# Design review: an antibody Fv against SepF

Target, the bacterial cell division protein SepF: MKKQAIEPTPTTPVISLQSVQKSSKVILVEPRAYAEAQDIAEHLKNKRSVVVNLQRIERDQGFRIIDFLSGTVYALGGDIQRVGTDIFLCAPENVEVAGSITEFISE

Starting antibody Fv (VH and VL): VH: EVKLQESGPSLVKPSQTLSLTCSVTGDSITAGFWSWIRQFPGNRLEYMGFVTHFGDTAYNPSLKSRISITRDTSKNQYYLDLNSVTTEDTAVYYCANLHGDYWGQGTTVTVSS VL: DIELTQSPATLSVTPGNSVSISCRASQSLVHPLGMQRLFWYQQKSHESPRLLIKYADRRESGIPSRFSGSGSGTDFTLSINSVETEDLAVYFCQQSRGFLYTFGGGTKLEIK

A model of the two together, with the target as the first chain:
């Protein structure tokens, strides 16, 4: 099933306080409809970063999502940048994104 | 099919508040910029501002705090309040969401004594 | 805010001829995430505006191929090839690069 960071022995049950305290989540989403953009915005309001894959949505709807998220990060103090073909990283306030991804070569 | 429909008075006296309602049918008010746009005699369009599903707003500075745009997601409606109107506020008022190319039919508001 | 200047204010054209409408922005409309935030609308008498062109050069679904958009940065053009009588309208450019959207002053297309 999941990554096996914990061995399932009958005598060694653990819930790591370290993993709870380090729960800085990056959410991965692949929206199929424009309405899903508000779920993405809720993650940002809750200080979670989101990687948004717009490759599976009609292109113009993807641009609508980007325009809404750009306004959202402006209002919340976050940032949004392109990290691949139709793939974007939305970072909340106080998350700094360093570096840049080279644009792909297109015909 | 998403439809936007403006409602409210067609005649407002100077110094009063113009209050309009936009009713959205065919889908819920979702992510996007739910906007008010007006068109003056002579065709000039002026973007007045927007509200988001979360209640965030941005307003045209030319309206100088006279404007308030609010929403009620439970009624699937959003609203325009424009205070202290003058005859220069006479226009056709549209509710709109430009990214989805949704425009209401427009409602003519005349400001006159 | 970002000012859009349209020219000309009025065009008169014989059906079958082609026209171009210019829109100049006071700032670049290229968005950091790509694509230019310039849109073209058509408004016929007693109707709401109708979207023709998205992102400077992408025709909206259902719009005839005689309409096209071009340009980049601050200078944009709407072209109508082989104008038809039904194209009688006012045409507006609109920008969404900033959060205060603005419109051009409009171009009235008259058919001779």
């Amino acid at each position: 099933m999941k990554k096996q960071a914990i061995e399932p022995t009958p005598t060694t049950p653990v819930i790591s306080l370290q993993s709870v305290q380090k729960s800085s989540k990056v959410i991965l989403v692949e929206p199929r409809a424009y309405a899903e953009a508000q779920d993405i915005a809720e993650h940002l309001k809750n200080k979670r970063s989101v990687v948004v894959n717009l490759q599976r949505i009609e292109r113009d709807q993807g641009f609508r999502i980007i325009d809404f998220l750009s306004g959202t990060v402006y209002a919340l103090g976050g940032d949004i940048q392109r990290v691949g073909t139709d793939i974007f990283l939305c970072a909340p306030e106080n998350v700094e994104v360093a570096g840049s991804i080279t644009e792909f070569i297109s015909e | 099919e998403v439809k936007l429909q403006e409602s409210g008075p067609s005649l407002v006296k100077p110094s009063q508040t113009l209050s309009l309602t936009c009713s959205v049918t065919g889908d819920s008010i979702t992510a996007g910029f739910w906007s008010w746009i007006r068109q003056f005699p002579g065709n000039r369009l002026e973007y007045m501002g927007f509200v988001t599903h979360f209640g965030d707003t941005a307003y045209n500075p030319s309206l100088k705090s006279r404007i308030s745009i609010t929403r009620d997601t439970s009624k699937n409606q959003y609203y325009l309040d424009l205070n202290s109107v003058t005859t220069e506020d006479t226009a056709v008022y549209y509710c709109a969401n430009l990214h989805g190319d949704y425009w209401g039919q427009g409602t003519t508001v005349t400001v006159s004594s | 805010d970002i000012e859009l200047t349209q020219s000309p204010a009025t065009l008169s054209v014989t059906p079958g001829n082609s026209v171009s409408i210019s829109c100049r922005a006071s700032q670049s409309l290229v968005h950091p995430l790509g694509m230019q935030r310039l849109f073209w609308y058509q408004q016929k008498s007693h109707e709401s505006p109708r979207l023709l062109i998205k992102y400077a050069d992408r025709r909206e679904s259902g719009i005839p191929s005689r309409f096209s958009g071009s340009g980049s940065g601050t200078d944009f053009t709407l072209s109508i090839n082989s104008v038809e009588t039904e194209d009688l309208a006012v045409y507006f450019c609109q920008q969404s690069r900033g959060f205060l959207y603005t419109f051009g002053g409009g171009t009235k297309l008259e058919i001779k």

The site was a largely helical face of SepF. The heavy chain met target Y34 to K45, along with F68 and G71. The light chain covered a hydrophobic patch at F63, I66, I80 and F88, reached Y74, and formed salt bridges with D60 and D67.

All structures and binding changes here were computed, and none was measured. Numbering is sequential along each chain rather than by an antibody scheme. Binder residues are labelled heavy-chain or light-chain, and unlabelled ones belong to the target. Each design was built on the incumbent, the best design up to that point.

## 1. Heavy-chain F54L

Grafting heavy-chain F54L onto the incumbent left its predicted grip about the same. In CDR-H2, the phenylalanine had lain against Q38, A41, E42 and K45. Leucine kept A41 and E42, gave up Q38 and made a backbone hydrogen bond to K45. Either hydrophobic side chain seemed to serve, and the starting design stayed in place.

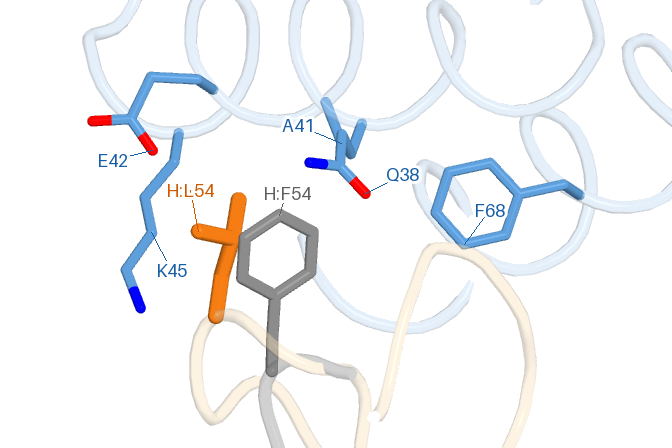
Heavy-chain F54L beside target Q38, A41, E42 and K45, with the old side chain gray, the new one orange and target residues blue. Throughout, dashed lines are the polar contacts of just the one model drawn; the text counts only contacts that most of the models share.

## 2. Heavy-chain F33Y and light-chain K54S

Taken together, heavy-chain F33Y and light-chain K54S appeared to disfavor binding strongly in the model, which could not place the variant reliably. The CDR-H1 phenylalanine had rested on F68 and G71, where an added hydroxyl might not fit. Serine could not replace the framework lysine's salt bridge to D60. Either mutation could have been responsible.

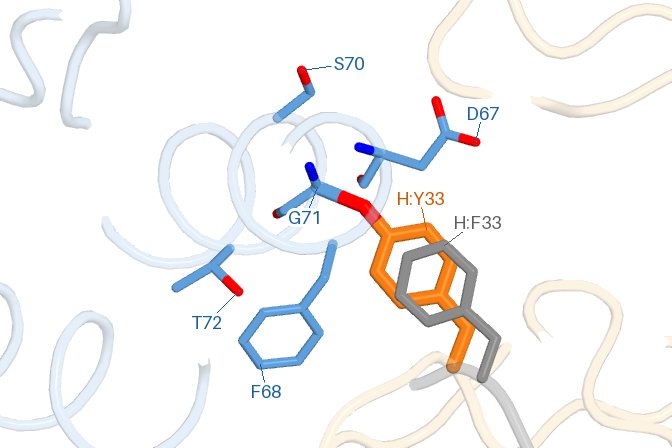
Heavy-chain F33Y near target F68 and G71.

## 3. Light-chain K54R

Compared with the incumbent, the binder carrying light-chain K54R showed a large loss of predicted affinity. No dependable pose emerged, although arginine kept the charge that had paired with D60. The contacts did not explain this, but lysine's size or geometry may have mattered as well as its charge.

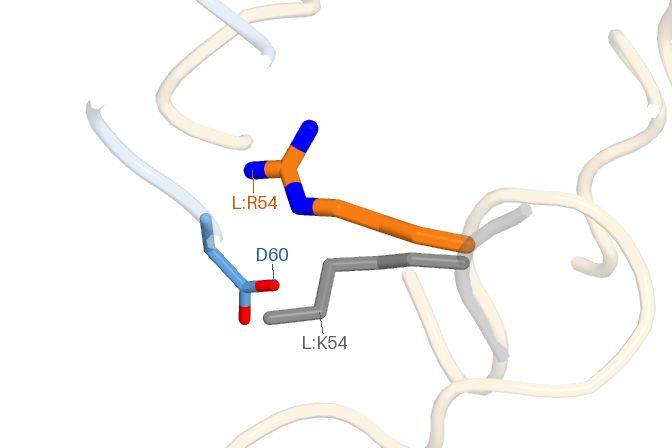
Light-chain K54R near target D60, with the variant laid onto the earlier design's pose.

## 4. Light-chain P32L

Adding light-chain P32L improved the modelled grip on the target. The CDR-L1 proline had made no steady contact, whereas leucine reached I66, I80 and F88. Neighboring light-chain L33 traded I80 for F63, and heavy-chain D56 and A58 picked up L76 and Y74, while a few contacts elsewhere lapsed. Fuller coverage of the hydrophobic patch probably explained the gain. This design became the incumbent.

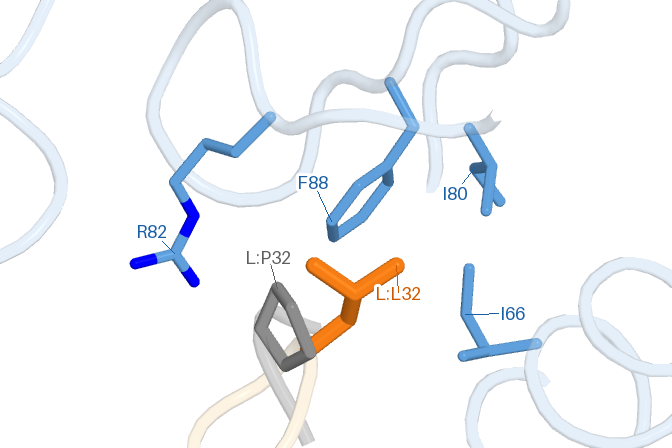
Light-chain P32L among target I66, I80 and F88, with the old binder laid onto the new pose.

## 5. Heavy-chain H99K

On its own, heavy-chain H99K was predicted to disfavor binding strongly. The CDR-H3 histidine had sat against D67, so a lysine might have formed a salt bridge, yet the variant found no reliable pose. With F68 and R64 also nearby, the spot may have been ill suited to a positive charge.

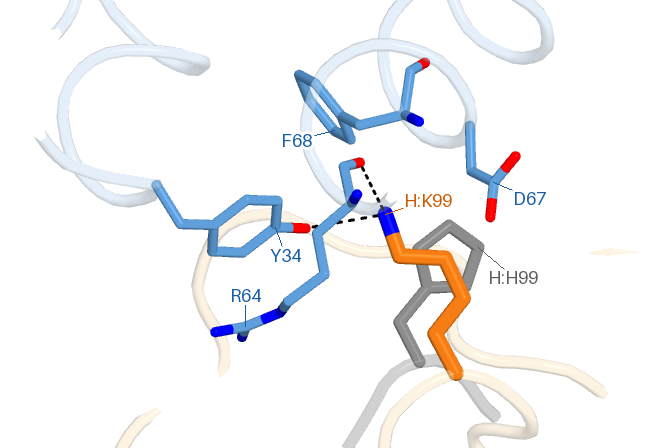
Heavy-chain H99K near target R64, D67 and F68.

## 6. Heavy-chain A31S and D56Y, light-chain Y55W

The binder carrying heavy-chain A31S and D56Y with light-chain Y55W fell far below the incumbent in predicted affinity, and its placement was uncertain. The alanine had fitted against Y34 and Q38, and the aspartate had paired with K45 and touched L76. The CDR-L2 tyrosine had contacted F63 and hydrogen-bonded to D67, a bond that bulkier tryptophan might not reproduce. The three effects could not be separated.

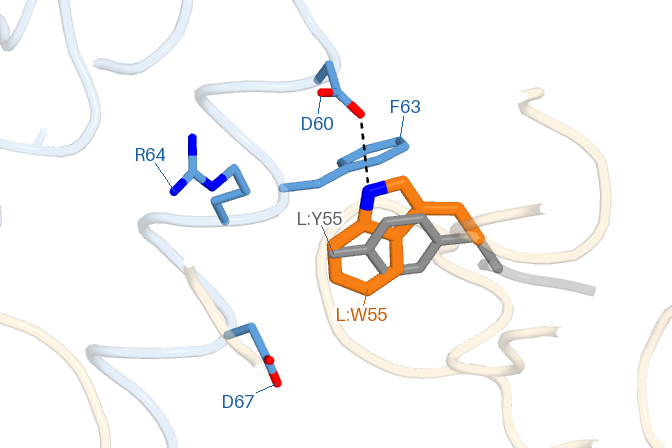
Light-chain Y55W near target F63 and D67.

## 7. Light-chain L33T, M35Y and R37H

Introducing light-chain L33T, M35Y and R37H loosened the computed grip. In CDR-L1, the leucine had spanned G62, F63, I66, D86 and F88, but threonine reached only I80 and F88. Tyrosine kept the methionine's contacts and added F88. Histidine lost the arginine's salt bridge to D67 and only grazed S70, while light-chain L32 slipped off I66 and I80. Thinner hydrophobic coverage and the missing charge pair were both plausible causes.

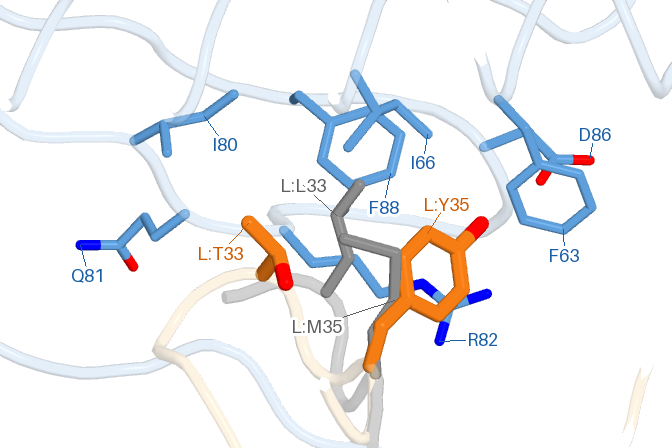
Light-chain L33T and M35Y near target F63, I66, I80 and F88, with the old binder laid onto the new pose.

## 8. Heavy-chain D56I and H99L, light-chain H31Y

As a set, heavy-chain D56I and H99L with light-chain H31Y appeared to favor binding in the model. Isoleucine gave up the salt bridge to K45 but stayed against L76, a natural hydrophobic partner. Leucine kept the histidine's D67 contact and added F68, consistent with a site suited to an uncharged side chain. Tyrosine settled against S70, which the light-chain histidine had only brushed. No single mutation could be credited, and all three entered the incumbent.

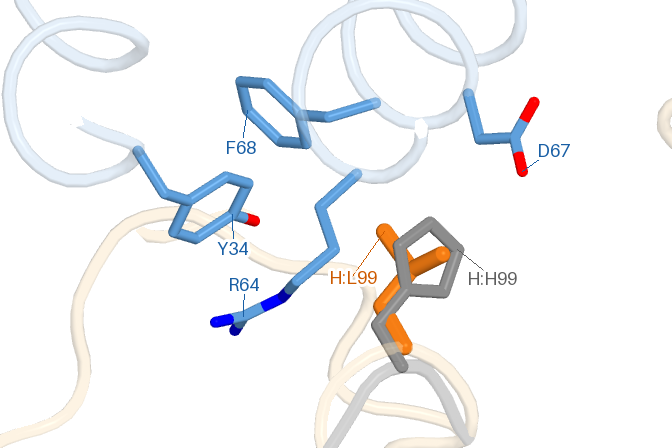
Heavy-chain H99L near target R64, D67 and F68.

## 9. Heavy-chain A58V and light-chain F99L

Relative to the incumbent, the binder with heavy-chain A58V and light-chain F99L gained predicted affinity. In CDR-L3, leucine contacted G71, Y74 and A75, where phenylalanine had been touching only Y74. Valine merely skimmed A75, although alanine had met both Y74 and A75. Heavy-chain T30 also gained Q38, and heavy-chain F54 gained T72 while losing a backbone bond to K45. Leucine may have fitted the helix more closely, but neither mutation was tested alone. Both were carried forward.

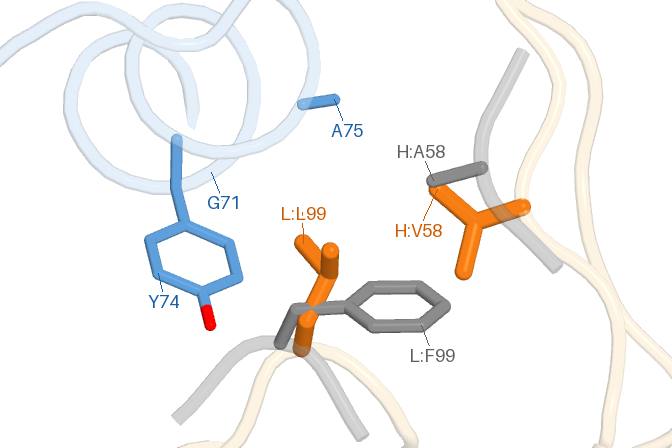
Light-chain F99L and heavy-chain A58V beside target G71, Y74 and A75.

## 10. Heavy-chain T52H and H53Q

Grafting heavy-chain T52H and H53Q onto the incumbent greatly loosened its predicted grip. In CDR-H2, the new histidine hydrogen-bonded to T72, where threonine had lacked a steady partner, and glutamine exchanged the Q38 contact for F68. The loop gained contacts around Y74 to L76, but heavy-chain T30 lost Q38 and heavy-chain A31 lost Y34, including its backbone hydrogen bond. CDR-H2 seemed to gain at the expense of CDR-H1.

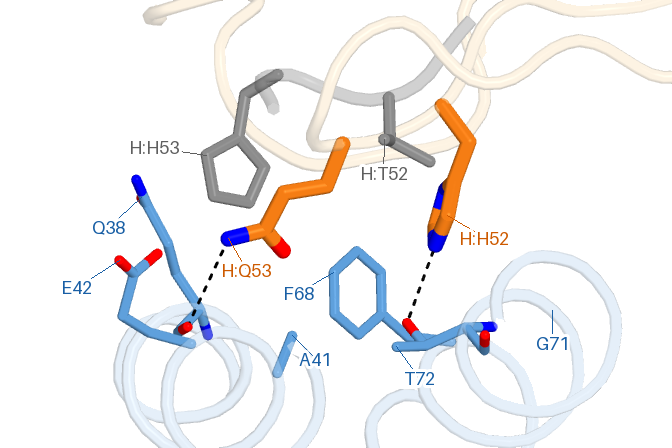
Heavy-chain T52H and H53Q near target Q38, F68 and T72.

## 11. Heavy-chain T52H and H53Q, light-chain R59L

Combined with light-chain R59L, heavy-chain T52H and H53Q again strongly disfavored modelled binding. The light-chain position had no steady target contact with either side chain. The heavy-chain pair met T72 and F68 as before, and the same CDR-H1 contacts disappeared. The extra mutation offered no evident rescue.

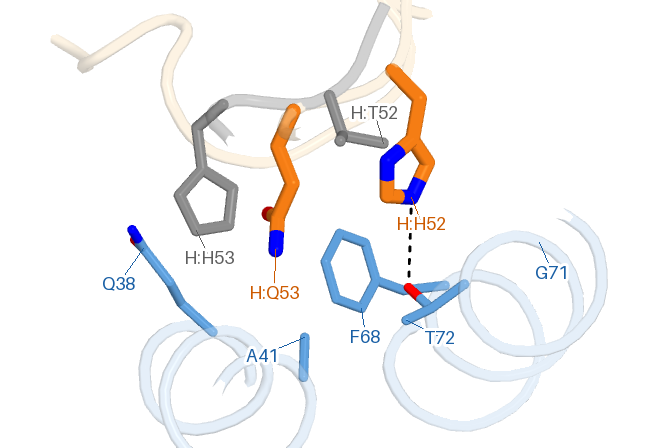
Heavy-chain H53Q and T52H near target Q38, F68, G71 and T72.

## 12. Heavy-chain T52H

Against the incumbent, the binder carrying only heavy-chain T52H showed a loss of predicted affinity, smaller than the pair's. Histidine touched F68 and hydrogen-bonded to T72, but heavy-chain F54 lost T72 and heavy-chain T30 lost Q38. The larger side chain probably displaced contacts worth more than those it made.

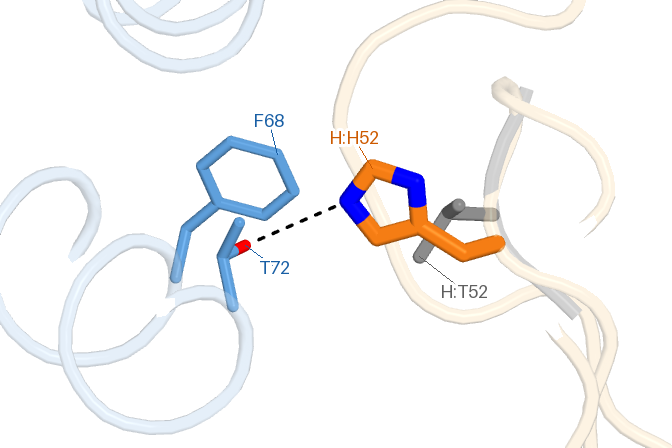
Heavy-chain T52H beside target F68 and T72.

## 13. Heavy-chain H53Q

Placing heavy-chain H53Q alone on the incumbent also weakened the computed grip. Glutamine kept Q38, reached F68 and hydrogen-bonded to Q38 and T72. However, heavy-chain A31 again lost Y34 and heavy-chain T30 lost Q38, suggesting that the new bonds came with a poorer seating of CDR-H1. Each mutation in design 10 was thus unfavorable by itself.

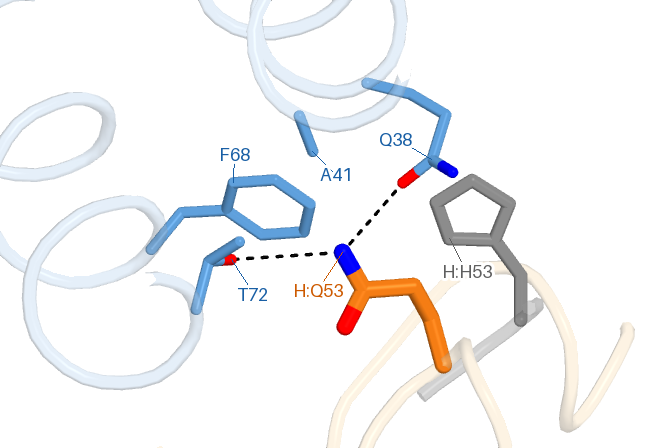
Heavy-chain H53Q beside target Q38, F68 and T72.

## 14. Heavy-chain T52H and G100E, light-chain R37K

Together, heavy-chain T52H and G100E with light-chain R37K were predicted to disfavor binding. Glutamate formed a salt bridge with R64, which the CDR-H3 glycine had hardly reached. Lysine preserved the D67 salt bridge and added a hydrogen bond to S70. Histidine again bonded to T72, and the CDR-H1 contacts with Y34 and Q38 noted above were lost. Since heavy-chain T52H was unfavorable alone, the value of the other two mutations remained open.

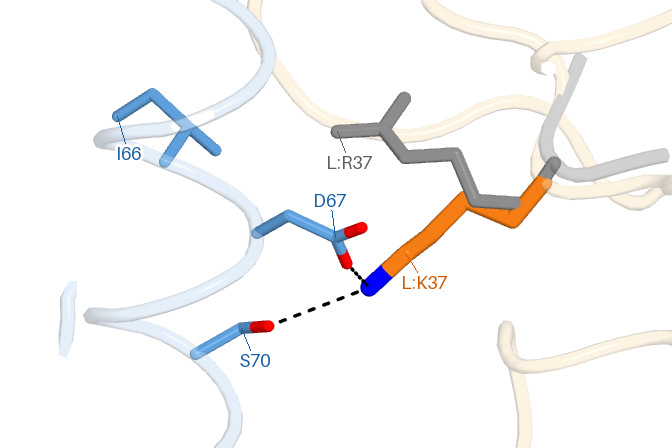
Light-chain R37K beside target D67 and S70.

## 15. Heavy-chain G32S

The binder carrying heavy-chain G32S showed a large drop in predicted affinity from the incumbent. The CDR-H1 glycine had lightly touched Y34 and F68, and serine made no steady contact. CDR-H2 gained contacts, but heavy-chain A31 lost Y34 and heavy-chain T30 lost Q38. Glycine's small size or backbone freedom may have been what let this loop sit close.

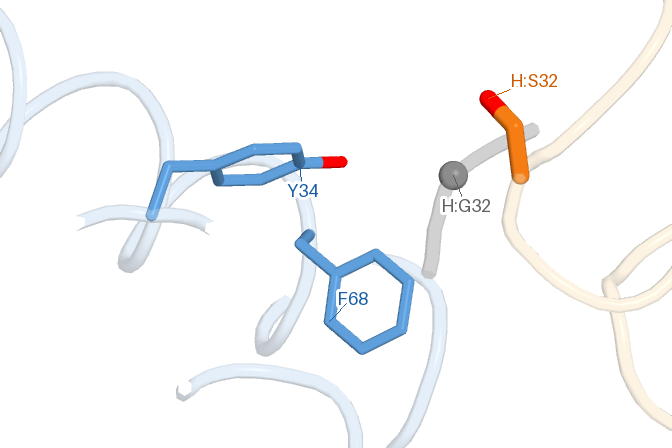
Heavy-chain G32S near target Y34 and F68.

## 16. Heavy-chain H53F and V58F, light-chain L32P

Adding heavy-chain H53F and V58F with light-chain L32P sharply loosened the modelled grip and left no trustworthy pose. The reversion to proline removed the leucine that had covered I66, I80 and F88. The phenylalanines added bulk near Q38 and A75 and may have caused crowding, though no individual cause was established.

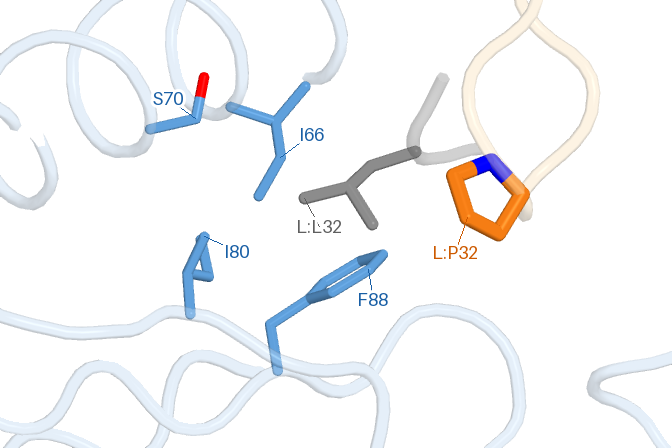
Light-chain L32P near target I66, I80 and F88, with the variant laid onto the earlier design's pose.

## The best design

Design 9 was the best overall: VH: EVKLQESGPSLVKPSQTLSLTCSVTGDSITAGFWSWIRQFPGNRLEYMGFVTHFGITVYNPSLKSRISITRDTSKNQYYLDLNSVTTEDTAVYYCANLLGDYWGQGTTVTVSS VL: DIELTQSPATLSVTPGNSVSISCRASQSLVYLLGMQRLFWYQQKSHESPRLLIKYADRRESGIPSRFSGSGSGTDFTLSINSVETEDLAVYFCQQSRGLLYTFGGGTKLEIK

It carried heavy-chain D56I, A58V and H99L and light-chain H31Y, P32L and F99L. Its predicted binding was far better than the starting design's, with moderate confidence in the modelled interface.

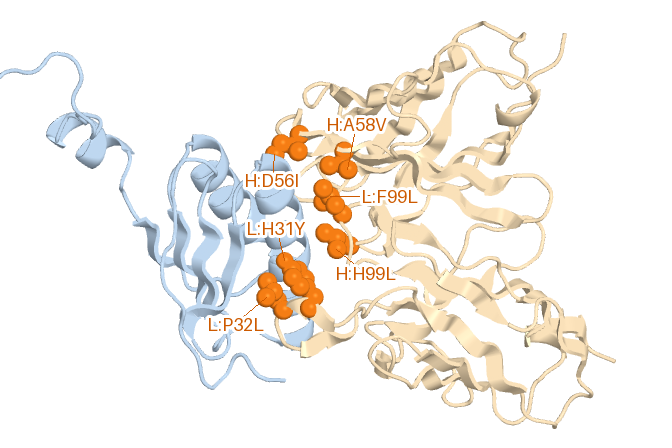
The whole final complex, with the target pale blue, the binder pale orange and side chains that differ from the start as orange spheres.

## What SepF wants from a binder

The predictions favored hydrophobic coverage of F63, I66, I80 and F88 by light-chain L32, L33 and M35, with light-chain P32L the only gain traced to a single mutation. The improved combinations also placed aliphatic side chains along the helix: heavy-chain L99 at F68, light-chain L99 at G71, Y74 and A75, and heavy-chain I56 at L76. Heavy-chain F33 remained against F68 and G71, and heavy-chain position 54 accepted phenylalanine or leucine.

The favored designs kept polar partners for the target's acids: light-chain K54 and R58 for D60, and light-chain R37 and Y55 for D67. They also kept heavy-chain T30, A31 and G32 close to Y34 and Q38.

The predictions argued against arginine at light-chain 54 and, on the heavy chain, against lysine at 99, serine at 32, histidine at 52 and glutamine at 53. New hydrogen bonds to T72 did not pay off when CDR-H1 lost contacts in exchange.